Engineer: The target is a tetratricopeptide repeat protein from Ignavibacteria: MNEMLGNQYFIARRFSEACNALEAAYLKNPLNFSIKKKLIICYLQTDQFERAFQSFYELISDNIEIIMNTDMLKDDCPCPEIIDQTIPELKSNSEAELIIKLGILWLYCDLEKSIHYFEKVPKTHQYYQSVNKILQIEKSQQTKRN

The starting minibinder is: NSAADREAARRIARQIDPFLDRGDESAAVDVFRHRKHLSPEARSLIIEAMGKRDPRFGERLAQQ

Predicted structure:
Amino acid sequence: MNEMLGNQYFIARRFSEACNALEAAYLKNPLNFSIKKKLIICYLQTDQFERAFQSFYELISDNIEIIMNTDMLKDDCPCPEIIDQTIPELKSNSEAELIIKLGILWLYCDLEKSIHYFEKVPKTHQYYQSVNKILQIEKSQQTKRN
Amino acid sequence: NSAADREAARRIARQIDPFLDRGDESAAVDVFRHRKHLSPEARSLIIEAMGKRDPRFGERLAQQ
């Protein structure tokens, strides 16, 4: 029930409603990484950046392929749309949080572009060390694909 | 006429239905409005299908 409702709101891009329902569903089944994958996007879109980053870090540390194997059509992924909205925002405001947001979102679509944005995170940022670990994981996937 | 357009339209119309069933017309519109990748033919098919279900809702989608 909660997962179906959350997926419906996610498809409608009603991210606050989706977040509430998907969180309830995730509590009942915390090994359902399909839900966690959607929650990361919901957190990004509802101003919960720290929760988004922590959830992303945990998920890719466990199994990065869950995100990398996203099917844009089958999963109705909003990531291309959100990326298109975020790039102009970054150009007018060079916040590191926006750079990290693009790094996260691009992993759903394109590994190389995810790496590209994460490499731009400044050394002074509180997440710099975690981003380096993300980059290690992501770059190991490039070797496998080469 | 594209089979891909007809299939996309049918899929999206079925995504709209639960919101109309619950009376959440705003969310039903949002399902349609966020689909920027749809061809004009697919959009027209969705509007037509929703208009058969509810003419006023079909008109609302046409204004999006």

Every structure and binding outcome here is computed rather than measured.

In the first step, does predicted binding get worse or better with the binder mutations R11→H/D17→N/A27→L/S44→A?

Analyst: Better, most likely, so this becomes the parent sequence. In helix 1, H11 trades arginine's salt bridge with target D76 for a hydrogen bond, adds another to target L73's backbone, and rests against L73 and K74. In helix 2, the larger L27 reaches target R14. Positions 17 and 44 make no lasting contact, but no single mutation can be credited.

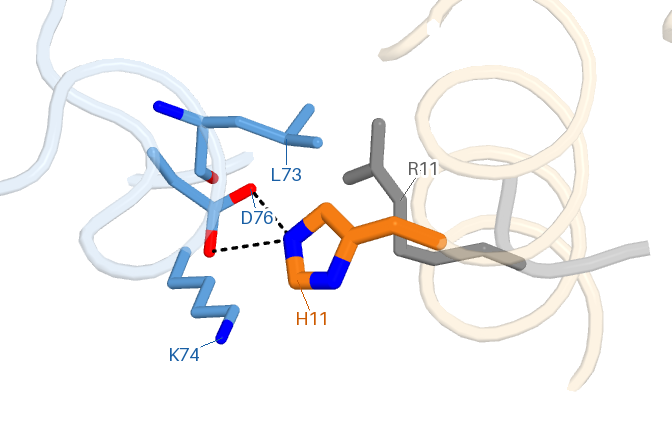
R11→H is shown with the old side chain gray, the new one orange, and target L73, K74 and D76 blue. Only one of the repeated predictions is pictured each time, with dashes for its possible hydrogen bonds; some don't hold up in repeat predictions, and the text doesn't count them.

Engineer: Does F19→M/R22→Q/L27→P/R35→K improve binding, or is it a liability?

Analyst: It's a severe predicted liability, with no reliable binding pose. Proline may distort helix 2, and lysine may not reproduce loop residue R35's bonds to target D76 and the I11 backbone.

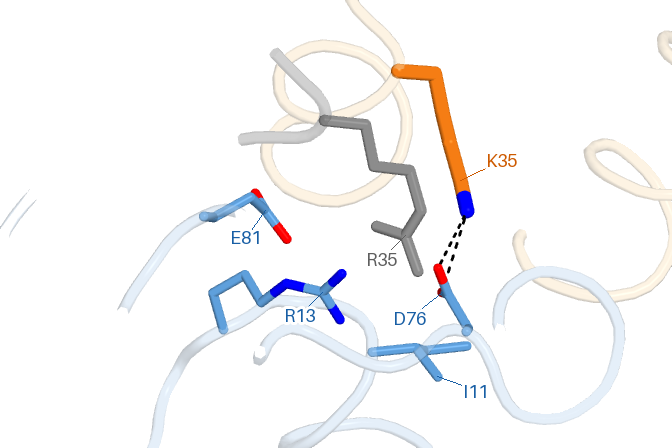
R35→K is shown with target I11, R13, D76 and E81.

Engineer: Does R22→S/H34→L/H37→N lose or gain affinity relative to the parent sequence?

Analyst: It loses much of its predicted affinity. S22 drops the hydrogen bond to target Q8, probably for lack of reach. In the loop, N37 still touches target E81 but gives up histidine's contacts with P80 and D84. L34, like histidine, leans on target R13.

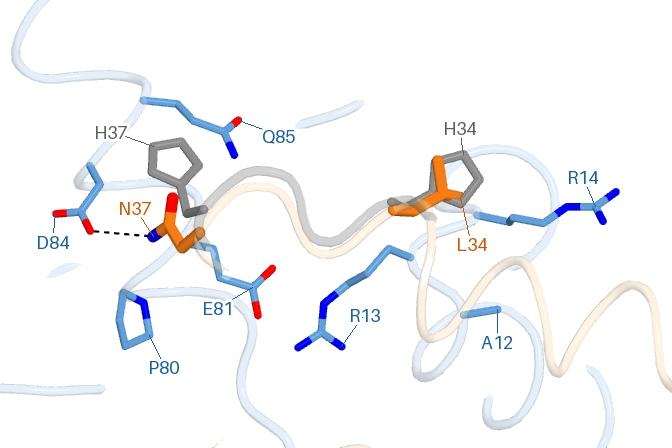
H37→N and H34→L appear near target R13, P80, E81 and D84, with the old binder laid onto the new pose.

Engineer: Classify binding with P18→Q/R22→Q/H34→G as increased, decreased or unchanged.

Analyst: Increased, by prediction, making this the parent sequence. Q22 preserves the hydrogen bond to target Q8, Q18 has no stable contact, and G34 only grazes target R13. Elsewhere, L27 now meets target Y9 and H37 settles against target D84, so removing bulk at 34 may help the binder seat itself.

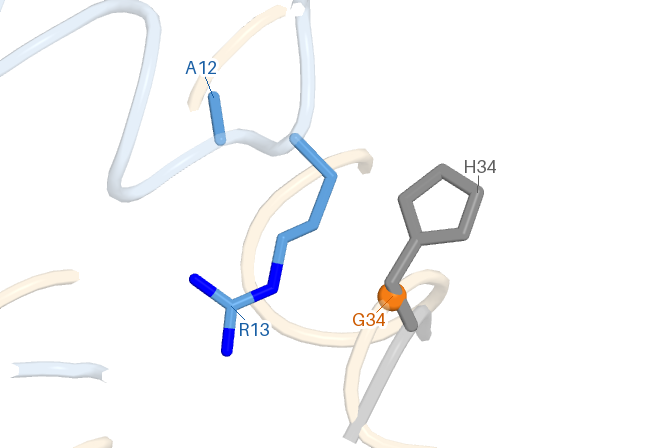
H34→G is shown beside target A12 and R13.

Engineer: Is binding worse or better with H11→E/Q22→N/L27→A/D30→R?

Analyst: Far worse, the prediction suggests, and no dependable pose emerges. Charge repulsion is plausible: E11 would face the acidic target D76, while R30 replaces the aspartate that pairs with target R14.

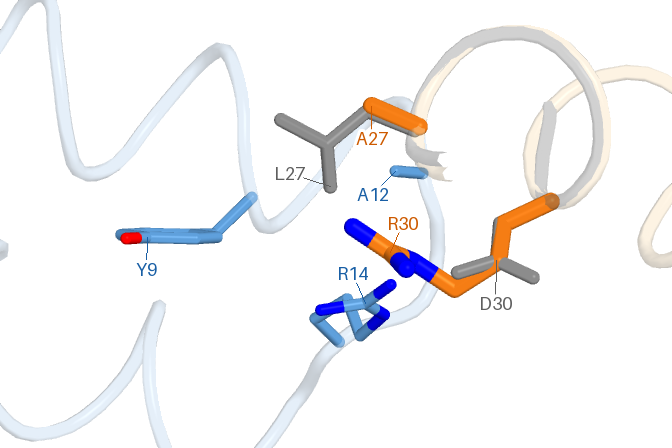
D30→R and L27→A are laid onto the earlier pose beside target Y9, A12 and R14.

Engineer: Is F19→E/S26→D an improvement or a liability?

Analyst: A large liability for modelled binding. E19 hardly reaches target Q8, which the phenylalanine ring covered. In helix 2, D26 loses serine's hydrogen bond to target R14 and forms no salt bridge, despite its complementary charge.

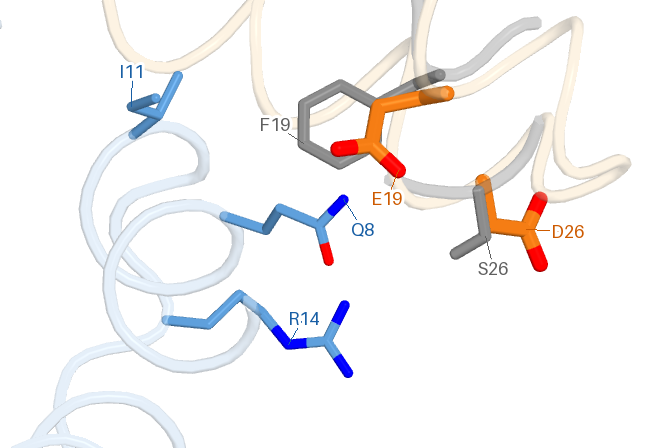
F19→E and S26→D are shown with target Q8, I11 and R14.

Engineer: Does A8→M/V31→M/H37→R lose or gain affinity?

Analyst: Computed affinity falls sharply. R37 forms a salt bridge with target D84 but lets go of E81. Both methionines retain their predecessors' partners, yet D30 loses target A12 and R35 loses the target I11 backbone, perhaps because the added bulk shifts the binder.

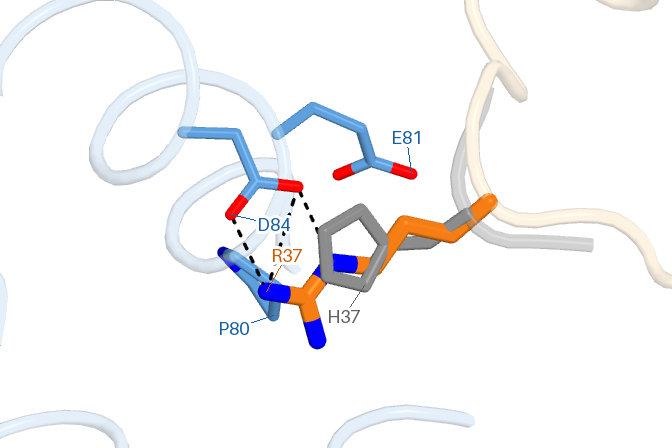
H37→R is shown with target P80, E81 and D84.

Engineer: How would you classify binding with H11→R/S26→E/L27→A/G34→H?

Analyst: Greatly decreased, as predicted, with no convincing pose. Three mutations undo changes adopted earlier, and the fourth removes the serine bonded to target R14. Changing both S26 and L27 may leave that arginine poorly held.

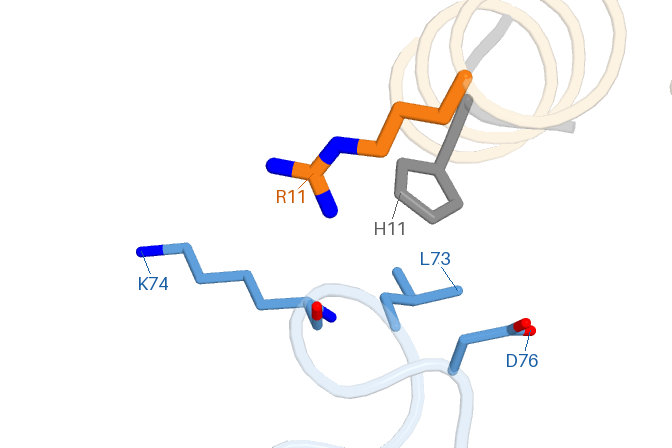
H11→R is shown with target L73, K74 and D76.

Engineer: Does binding get worse or better with E7→K/A8→L/F19→A/R35→F?

Analyst: It is expected to get much worse, and the binder's placement is uncertain. F35 cannot form a salt bridge with target D76, A19 lacks the ring that meets target Q8, and two residues lying against target L73 change. Any of these could contribute.

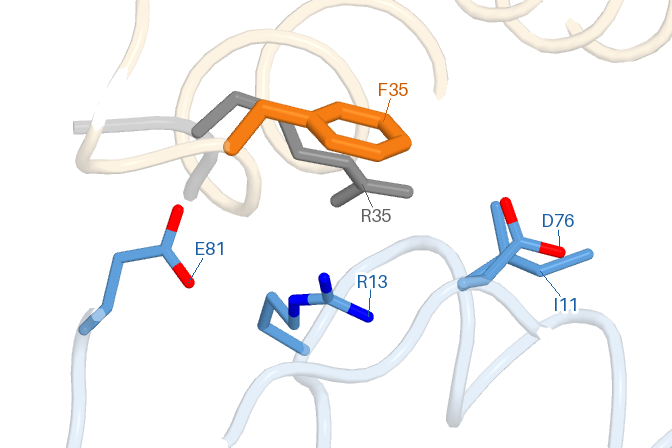
R35→F is laid onto the earlier pose near target I11, R13, D76 and E81.

Engineer: Does N1→S/A13→S help binding or hurt it?

Analyst: It improves predicted binding and becomes the parent sequence. Neither the N-terminal residue nor position 13 in helix 1 consistently touches the target, before or after, so the contacts don't explain the gain.

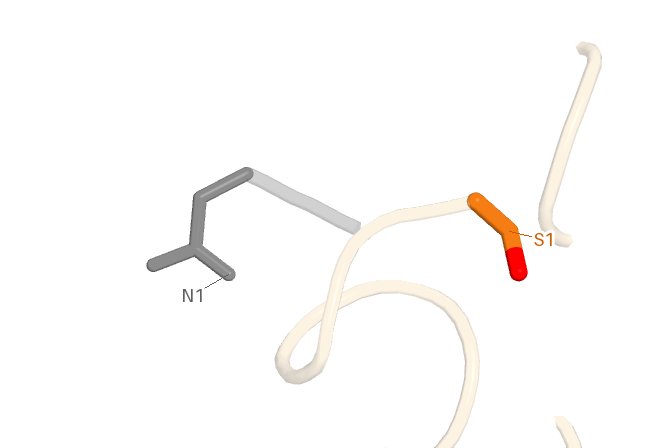
N1→S is shown with the old binder laid onto the new pose and no target residue close enough to draw.

Engineer: Is affinity lost or gained with H11→F/Q22→S/D30→Y/G34→Q?

Analyst: Much of the modelled affinity is lost. The binder docks differently, with Y30 against target M72, P80 and C109, and Q34 also against M72. The polar links from positions 11, 22 and 30 to target D76, Q8 and R14 disappear, suggesting that they help set the orientation.

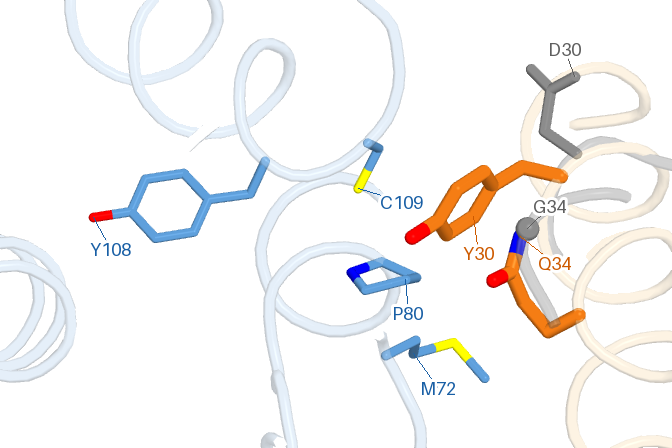
D30→Y and G34→Q appear near target M72, P80, Y108 and C109, with the old binder laid onto the new pose.

Engineer: Classify the effect of Q22→N/K36→M on binding.

Analyst: Decreased, in the prediction. N22, one carbon shorter than glutamine, loses the hydrogen bond to target Q8. In the loop, M36 keeps its backbone bond to target E81 and adds packing there, apparently too little to compensate.

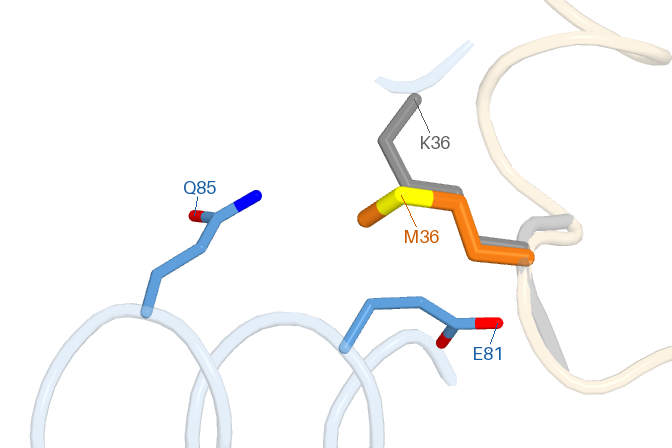
K36→M is shown with target E81 and Q85.

Engineer: Is binding worse or better with A8→I/Q22→L/V31→M?

Analyst: Predicted binding is far worse, without a trustworthy pose. Leucine's side chain cannot hydrogen bond to target Q8, and larger residues at 8 and 31 may crowd target L73, I11 and A12.

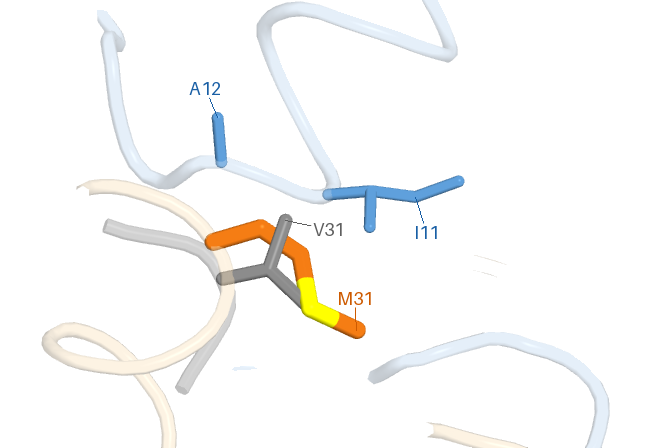
V31→M is shown beside target I11 and A12.

Engineer: Does A8→D/L27→A improve binding, or is it a liability?

Analyst: It's a major computed liability, and no clear pose results. D8 would put a charge against the hydrophobic target L73, while A27 probably falls short of target R14.

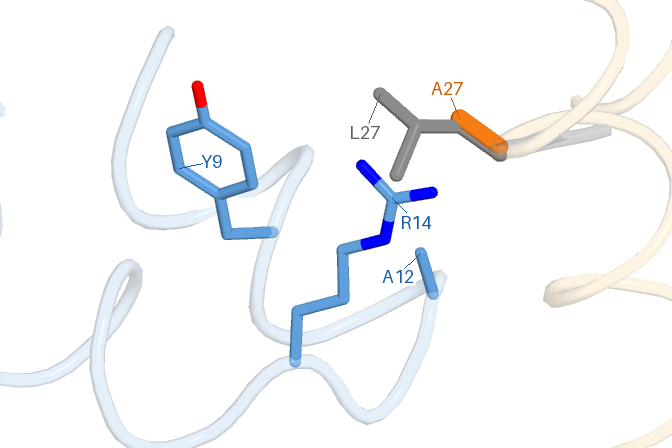
L27→A is shown with target Y9, A12 and R14.

Engineer: Does H11→R/F19→V lose or gain affinity?

Analyst: It is predicted to lose a great deal. The local contacts don't show why: R11 engages target L73, K74 and D76, and V19 still meets target Q8. The cost may lie elsewhere, as S26 and H37 lose hydrogen bonds to target R14 and E81, respectively.

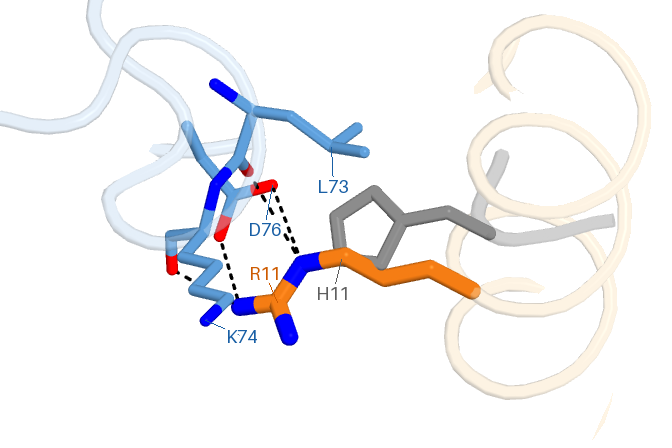
H11→R appears beside target L73, K74 and D76.

Engineer: Is binding increased, decreased or unchanged with H11→R/Q22→R/S26→E?

Analyst: Modelled binding is greatly decreased. R11 pairs with target D76 but lacks histidine's bond to the target L73 backbone. Positions 22 and 26 also lose their hydrogen bonds to target Q8 and R14, which may outweigh the new salt bridge.

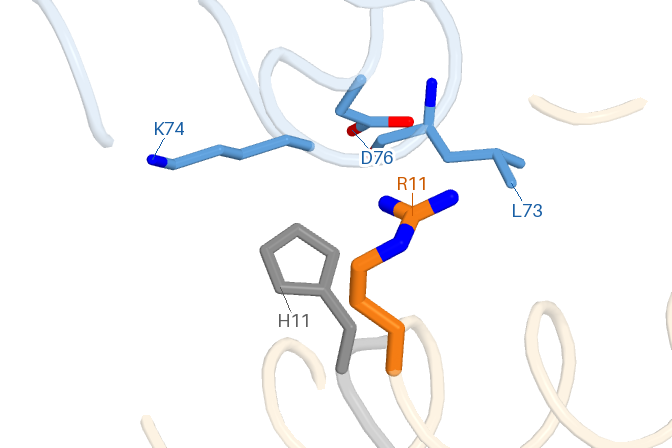
H11→R is drawn with target L73, K74 and D76.

Engineer: Which design comes out best overall?

Analyst: The parent sequence from step ten, predicted to bind far better than the start. It carries N1→S/R11→H/A13→S/D17→N/P18→Q/R22→Q/A27→L/H34→G/S44→A: SSAADREAARHISRQINQFLDQGDESLAVDVFRGRKHLSPEARALIIEAMGKRDPRFGERLAQQ

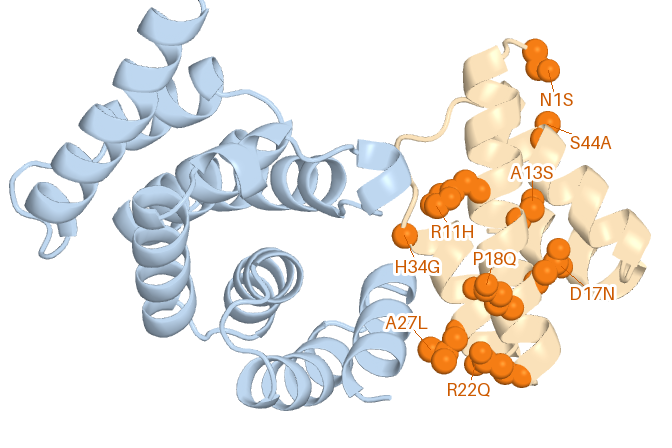
The final complex shows the target in pale blue, the binder in pale orange, and side chains that differ from the start as orange spheres.

Engineer: What does this target want from a binder?

Analyst: Mutations come in groups here, so individual preferences are inferences. On helix 1, the predictions favor E7 and a small A8 against target L73, and H11 bonding to both L73 and D76. Q15, never varied, meets target I11 and D76. Target Q8 suits an aromatic F19 and a hydrogen-bonding side chain with glutamine's reach at 22.

On helix 2, they favor S26, a hydrophobic L27 and an acidic D30 around target R14, a compact V31 against target I11 and A12, and glycine at 34. In the loop, R35 pairs with target D76, K36's backbone bonds to target E81, and H37 spans target P80, E81 and D84.

They disfavor like charges facing target D76 or R14, bulk at 8 and 31, short or nonpolar residues at 22, acids at 26, and alanine or proline at 27. Variants replacing H11 or H37 with arginine also fare poorly, even when a salt bridge forms.